The target is a DNA-binding protein, possibly a single domain of it.

Target sequence: MPVNRKELARRSAHIGNYDIGGVEELLKIVENVIVNALENGENVKFGKVCKWDIEEVSEKRAYDGLNKKYFTRPAKRIPKYKPLKRITDIELPVQKEEE

Starting minibinder: SGAEIRYMAHNLYFILKMFEPESPESRRKLIANFAREGAKVLRKRGVPVSDEEMRKVVEEVAPEEEARERREGGKGGHH

The predicted pose of the binder on its target:
Amino acid sequence: MPVNRKELARRSAHIGNYDIGGVEELLKIVENVIVNALENGENVKFGKVCKWDIEEVSEKRAYDGLNKKYFTRPAKRIPKYKPLKRITDIELPVQKEEE
Amino acid sequence: SGAEIRYMAHNLYFILKMFEPESPESRRKLIANFAREGAKVLRKRGVPVSDEEMRKVVEEVAPEEEARERREGGKGGHH
């Protein structure tokens, strides 16, 4: 089972000797702030772990194979997730041996 | 209560520093965003605080925390 928000809150609260529910609330606040900032076109950097940059994806002509015709995909701005060095430097050994 | 509001503001300030704002404008926007979300949490608990009131309290506690850290040289307090 992956480490979810509740488990992150439990681990963080244990380290800092805080109430788990209180830490979980702060994590929800952080999640909402990240989303709201990106929705407003702001870049977000989370320490040295990861970042999101708002980038423009250009207008493109694309082919719809089902309808066999071209269409125009409008330009838009989207957040691009980018891991930072603390994540990209992680290397774990392969655990699986042949059975 | 004012104590609950200040407690939330200290927590919000502690967390927002992780985002390492690089300009005064980025810092102000970050404070405003965190204050809005923190105020929502307090209002759900029955604490009547506006987004603007919370933002002001976060701004107020920020220099207090920076000054404390400077006086203590980065150490925590003692019993």
């Amino acid at each position: 089972m992956p480490v979810n928000r509740k488990e992150l809150a439990r681990r963080s609260a244990h380290i800092g000797n805080y109430d788990i529910g209180g830490v979980e609330e702060l994590l929800k606040i952080v999640e909402n702030v990240i989303v709201n900032a990106l929705e407003n076109g702001e870049n977000v950097k989370f320490g040295k772990v990861c970042k999101w940059d708002i980038e423009e994806v250009s207008e493109k002509r694309a082919y719809d194979g089902l309808n066999k015709k071209y269409f125009t995909r409008p330009a838009k701005r989207i957040p691009k997730y980018k891991p930072l060095k603390r994540i990209t430097d992680i290397e774990l050994p392969v655990q699986k041996e042949e059975e | 209560s004012g104590a609950e509001i200040r407690y939330m503001a200290h927590n919000l300030y502690f967390i927002l520093k992780m985002f390492e704002p690089e300009s005064p404008e980025s810092r102000r926007k970050l404070i405003a965003n965190f204050a809005r979300e923190g105020a929502k949490v307090l209002r759900k608990r029955g604490v009547p605080v506006s987004d603007e009131e919370m933002r002001k309290v976060v701004e107020e506690v920020a220099p207090e925390e920076e000054a404390r850290e400077r006086r203590e040289g980065g150490k925590g307090g003692h019993h």

All structures and effects described here were computed by a prediction model, not measured, and real binding may differ.

The first variant combined the binder substitutions Phe19→Val, Phe34→Trp and Glu37→Lys, which pushed predicted binding sharply downward from the baseline, the best design so far. Phe19, in a loop, had packed against target Val30, Ile34, Val44 and Phe46. In the second helix, Phe34 had covered target Ile29, Val30 and Val33, and Glu37 had hydrogen-bonded to target Asn32 and Asn36. The variant had no reliable placement on the target, and no one substitution could be blamed.

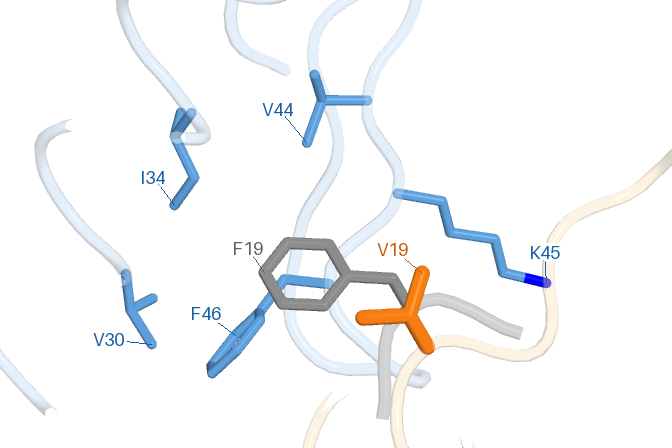
Phe19→Val, overlaid on the earlier design's pose beside target Val30, Ile34, Val44 and Phe46, with the old side chain gray, the new one orange and the target blue. Here and below, any dashes link polar atoms that lie close in one sampled model; some don't hold up in repeat predictions, and the text doesn't count them.

The effect of Asn11→Tyr with Phe14→Met, both in the first helix, was predicted to be neutral. Tyr11 kept asparagine's contact with target Leu26 and also reached target Tyr18, and binder Ile15 gained Leu26. Neither residue at position 14 touched the target consistently. The added contacts brought no clear benefit, and the baseline stayed.

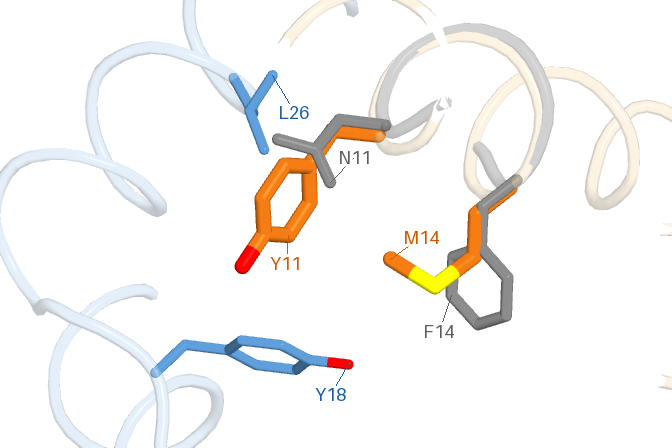
Asn11→Tyr and Phe14→Met near target Tyr18 and Leu26.

With Phe19→Gln and Leu30→Phe, binding was likely to be far poorer. Binder Leu30 had made no regular target contact, whereas Phe19 had sat among four hydrophobic side chains. The model could not place this variant with any certainty, plausibly because a polar amide suits such surroundings badly.

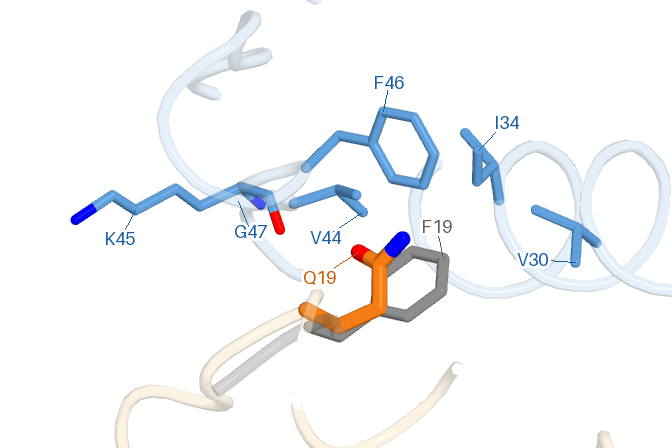
Phe19→Gln beside target Val30, Ile34, Val44 and Phe46.

Phe19→Tyr alone drove predicted binding steeply downward, leaving no dependable binding mode. Tyrosine adds only a hydroxyl, so the pocket formed by target Val30, Ile34, Val44 and Phe46 probably had neither room nor a hydrogen-bond partner for it.

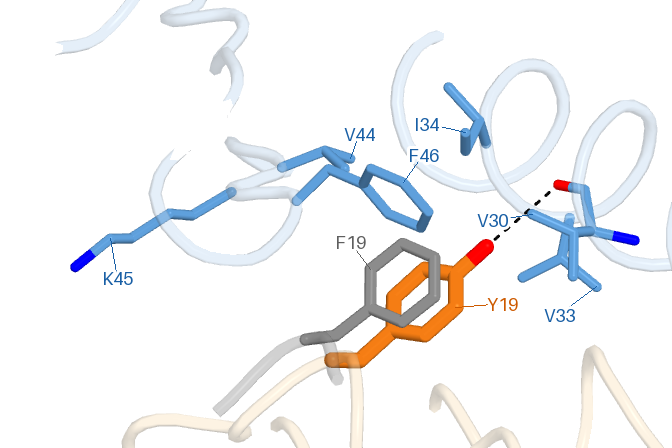
Phe19→Tyr among target Val30, Ile34, Val44 and Phe46.

For Glu20→Asn with Asn33→Met, the expected effect was a large reduction in binding. Glu20, in the loop, had formed salt bridges with target Lys45 and Lys48, which neutral asparagine cannot do. Asn33, in the second helix, had rested on target Val33. Either change could have contributed to the uncertain docking.

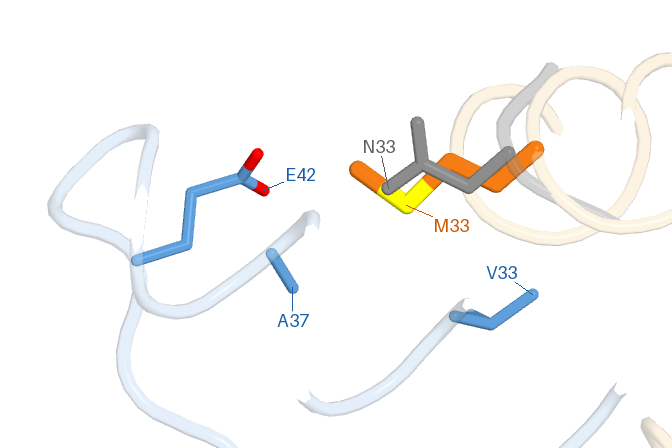
Asn33→Met near target Val33, Ala37 and Glu42.

If Phe34→Tyr and Arg36→Phe were made, binding was likely to be poorer. Arg36 had only grazed target Asn36, while Phe34 had lain across target Ile29, Val30 and Val33. The complex became ill defined, perhaps because a hydroxyl again met a nonpolar surface, though its effect was not isolated.

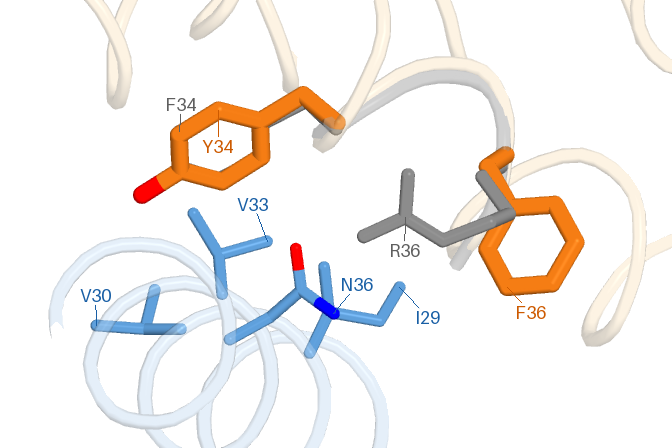
Phe34→Tyr and Arg36→Phe beside target Ile29, Val30, Val33 and Asn36.

Ile15→Tyr with Arg45→Tyr moved predicted binding downward. Ile15, in the first helix, had packed against target Val30, and Arg45, in the second, had paired with target Glu25. No trustworthy arrangement emerged. A ring may have crowded position 15, and tyrosine at 45 could not supply the positive charge.

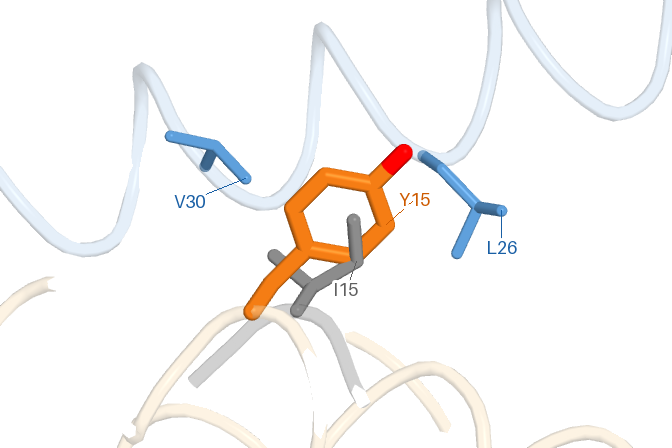
Ile15→Tyr near target Leu26 and Val30.

Judged against the baseline, Phe19→Val with Arg45→Leu gave a large reduction in computed binding. The binder's placement was unresolved. Valine was probably too short to fill the Phe19 pocket, and leucine could not form the salt bridge to target Glu25.

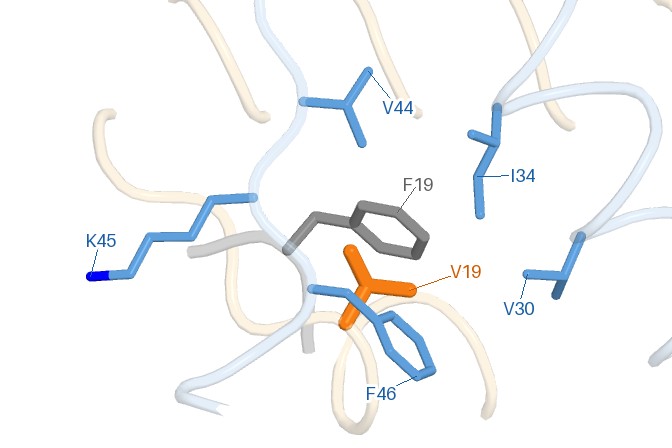
Phe19→Val beside target Val30, Ile34, Val44 and Phe46.

With Phe19→Ile and Glu37→Leu, binding was expected to be much poorer, and the model settled on no clear complex. Isoleucine is hydrophobic but lacks the flat ring that had filled the pocket, while leucine cannot replace glutamate's hydrogen bonds to target Asn32 and Asn36. Both losses may have mattered.

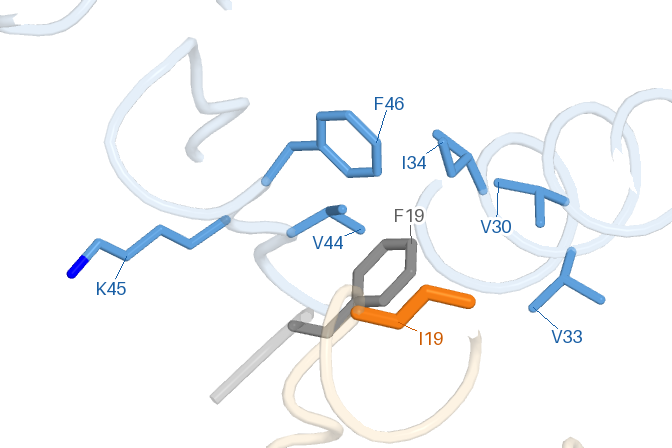
Phe19→Ile among target Val30, Ile34, Val44 and Phe46.

Glu4→Pro basically left predicted binding where it was. Neither residue made lasting contact with the target, and proline is often tolerated near the start of a helix. The substitution was not kept.

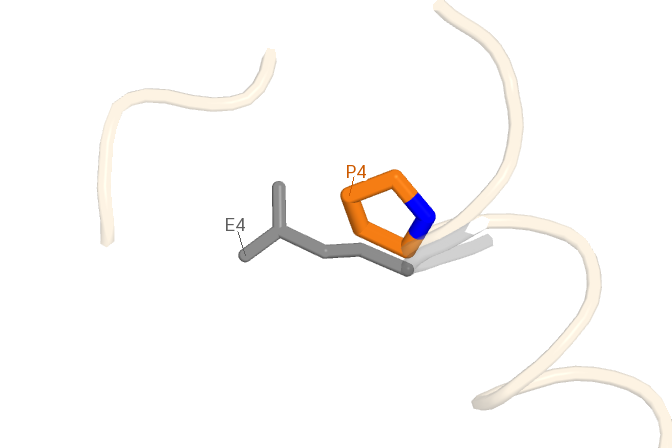
Glu4→Pro, with no target residue close enough to be drawn.

The computed effect of Asn33→Gln with Glu37→Arg was a steep reduction in binding. Both original residues had touched target Val33, and Glu37 had also engaged target Asn32 and Asn36. The variant docked unreliably, possibly because arginine donates hydrogen bonds where glutamate had accepted them, although the longer glutamine may also have interfered.

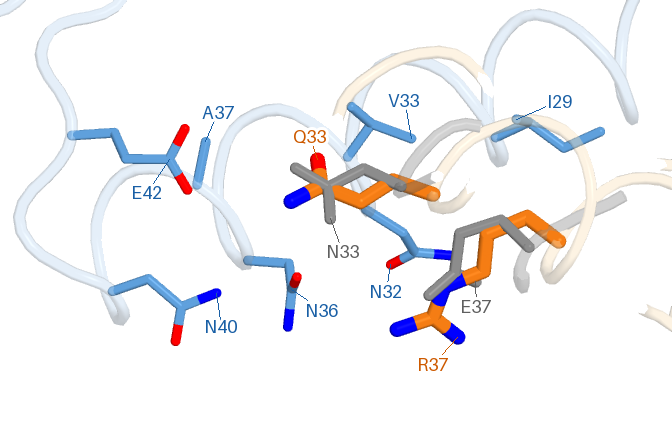
Asn33→Gln and Glu37→Arg near target Asn32, Val33 and Asn36.

If Asn11→Tyr, Ile15→Gly and Arg27→Gln were made together, binding was likely to be better. Tyr11 packed against target Gly22 as well as Leu26. Gly15 only brushed target Leu26 and Val30, giving up isoleucine's packing, and position 27 remained out of contact. Elsewhere, binder Glu20 gained packing and a backbone hydrogen bond with target Lys45, and binder Asn33 bonded to the backbone of target Val33.

Removing bulk at position 15 may have let the binder settle more snugly, but no substitution could be credited alone. All three entered the baseline.

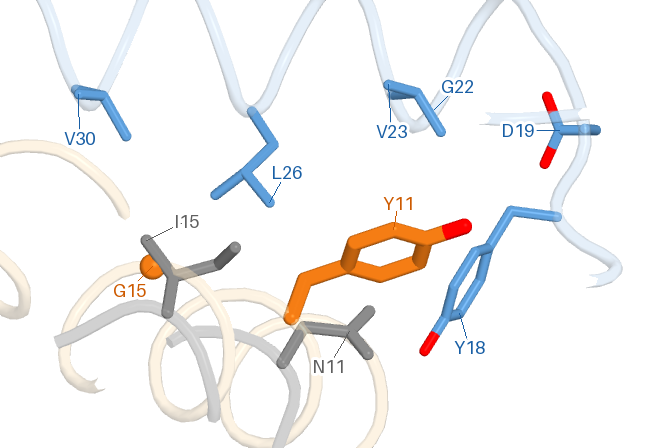
Asn11→Tyr and Ile15→Gly near target Gly22, Leu26 and Val30.

Arg45→Lys with Pro48→Glu pushed predicted binding upward. The binder's new lysine preserved the salt bridge to target Glu25, and loop position 48 had no persistent contact before or after. The contacts therefore did not explain the gain. Both substitutions were carried forward.

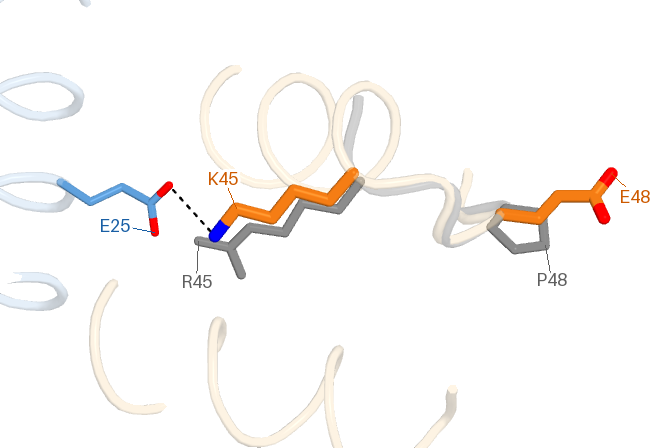
Arg45→Lys and Pro48→Glu, shown with target Glu25.

The effect of Glu37→Asp on modelled binding was a large reduction. Glutamate had packed against target Ile29, Asn32 and Val33, but aspartate, one methylene shorter, merely skimmed them and Asn36. The recently gained contacts of binder Glu20 and Asn33 disappeared too. Since the charge was unchanged, reach appeared to be important here.

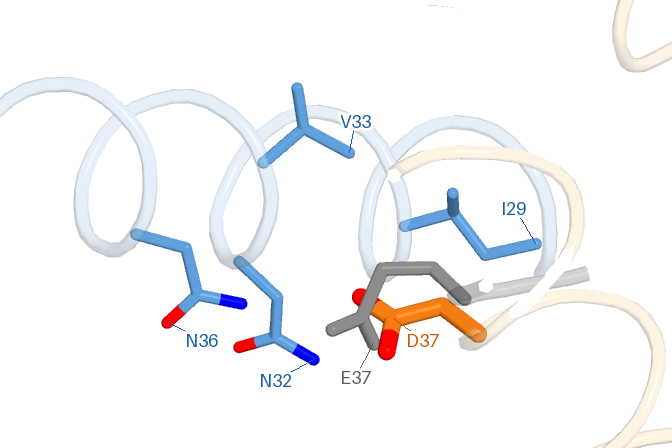
Glu37→Asp beside target Ile29, Asn32, Val33 and Asn36.

With Lys29→Leu, in the second helix, binding was likely to be far poorer. Lysine had lain against target Glu42, whereas leucine found no stable partner. The same Glu20 and Asn33 contacts were lost. A long, positive side chain next to that acidic residue may have helped hold the binder in position.

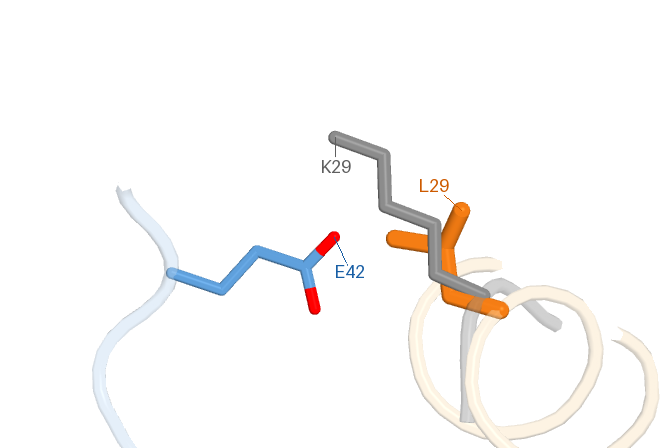
Lys29→Leu near target Glu42.

Tyr11→Val, Asn33→Met and Glu37→Ser together sent predicted binding far downward, with no credible fit to the target. Tyr11 had covered target Gly22, Val23 and Leu26, Asn33 had hydrogen-bonded to target Asn36 and the Val33 backbone, and Glu37 had packed alongside. Valine and serine probably fell short, and methionine lacks asparagine's amide, but their effects could not be separated.

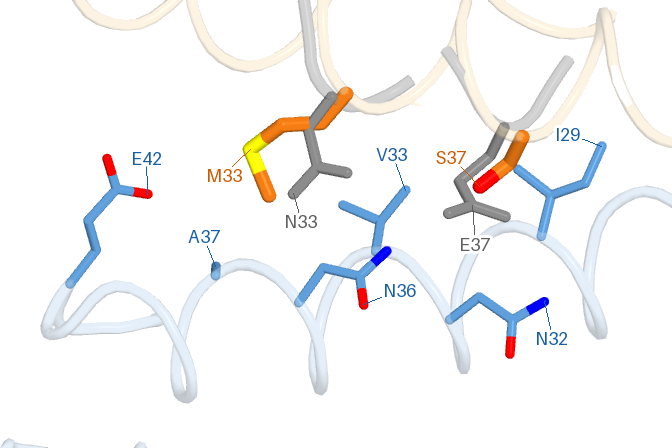
Asn33→Met and Glu37→Ser near target Ile29, Asn32, Val33 and Asn36.

Against the baseline, Arg36→Glu produced a large reduction in expected binding. Arginine had made only glancing contact with target Asn36, and glutamate lost even that. Binder Glu20 also lost its salt bridge, packing and backbone bond with target Lys45, which paired with binder Glu22 instead. The charge reversal seemed to act indirectly, by shifting how the loop met the target.

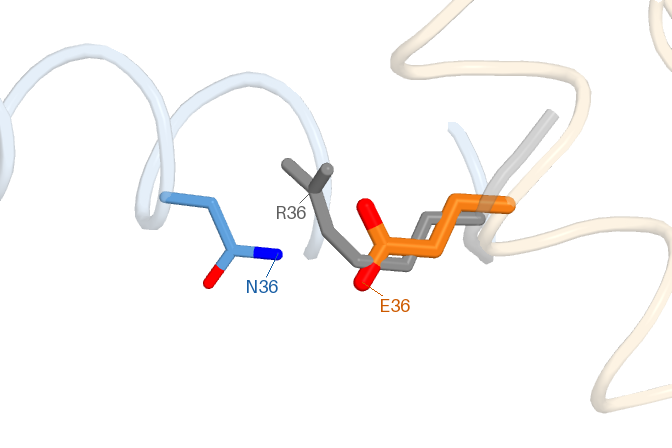
Arg36→Glu near target Asn36.

If Phe14→Met was made alone, binding was likely to be better. In this baseline Phe14 had packed against target Tyr18, and flexible methionine kept that contact while also reaching target Leu26. The same substitution had been part of a neutral variant earlier, so its value probably depended on the intervening changes, perhaps the space opened by Gly15. It was kept.

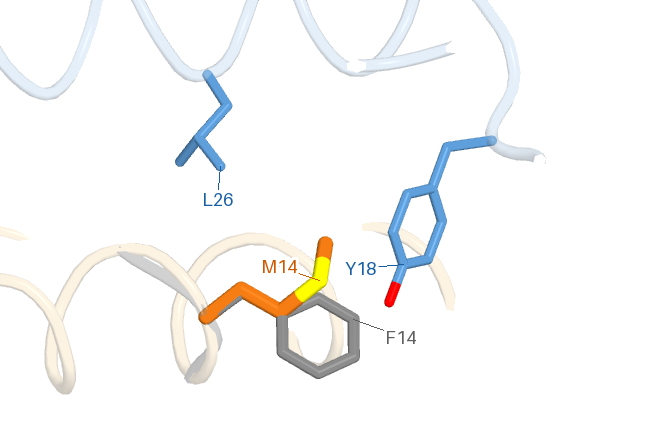
Phe14→Met beside target Tyr18 and Leu26.

This variant was the best overall, with far better predicted binding than the starting design. It carried Asn11→Tyr, Phe14→Met, Ile15→Gly, Arg27→Gln, Arg45→Lys and Pro48→Glu.

Final sequence: SGAEIRYMAHYLYMGLKMFEPESPESQRKLIANFAREGAKVLRKKGVEVSDEEMRKVVEEVAPEEEARERREGGKGGHH

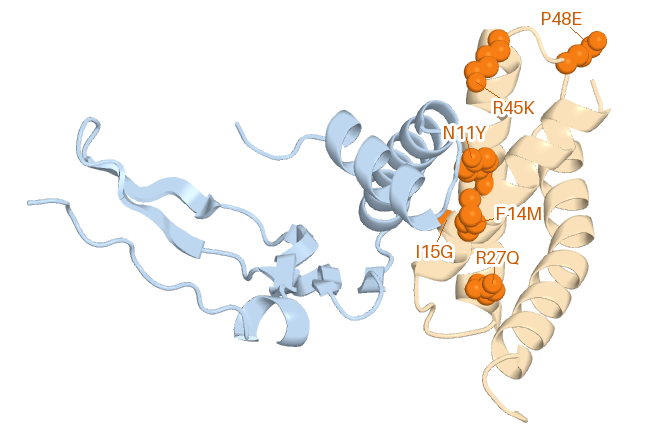
The final complex, with the target pale blue, the binder pale orange and side chains that differ from the start as orange spheres.

For this target, the predictions favored a hydrophobic center, with binder Phe19 in the pocket of Val30, Ile34, Val44 and Phe46, and binder Phe34 across Ile29, Val30 and Val33. Along the first helix, they favored Tyr11 and flexible Met14 over target Leu26, with glycine at 15. Binder Met8, Leu12 and Val41 covered target Ile29, while Met18 packed against target Phe46 and made a backbone bond to Gly47.

Around that center, the favored design matched the target's polar groups: Glu20 for target Lys45 and Lys48, lysine at 45 for target Glu25, Asn33 for the target's Val33 backbone and Asn36, and a full-length Glu37 for target Asn32 and Asn36. The predictions argued against replacing Phe19, even with tyrosine, against shortening Glu37, and against putting leucine in place of Lys29 or glutamate in place of Arg36, although those two basic residues touched little of the target.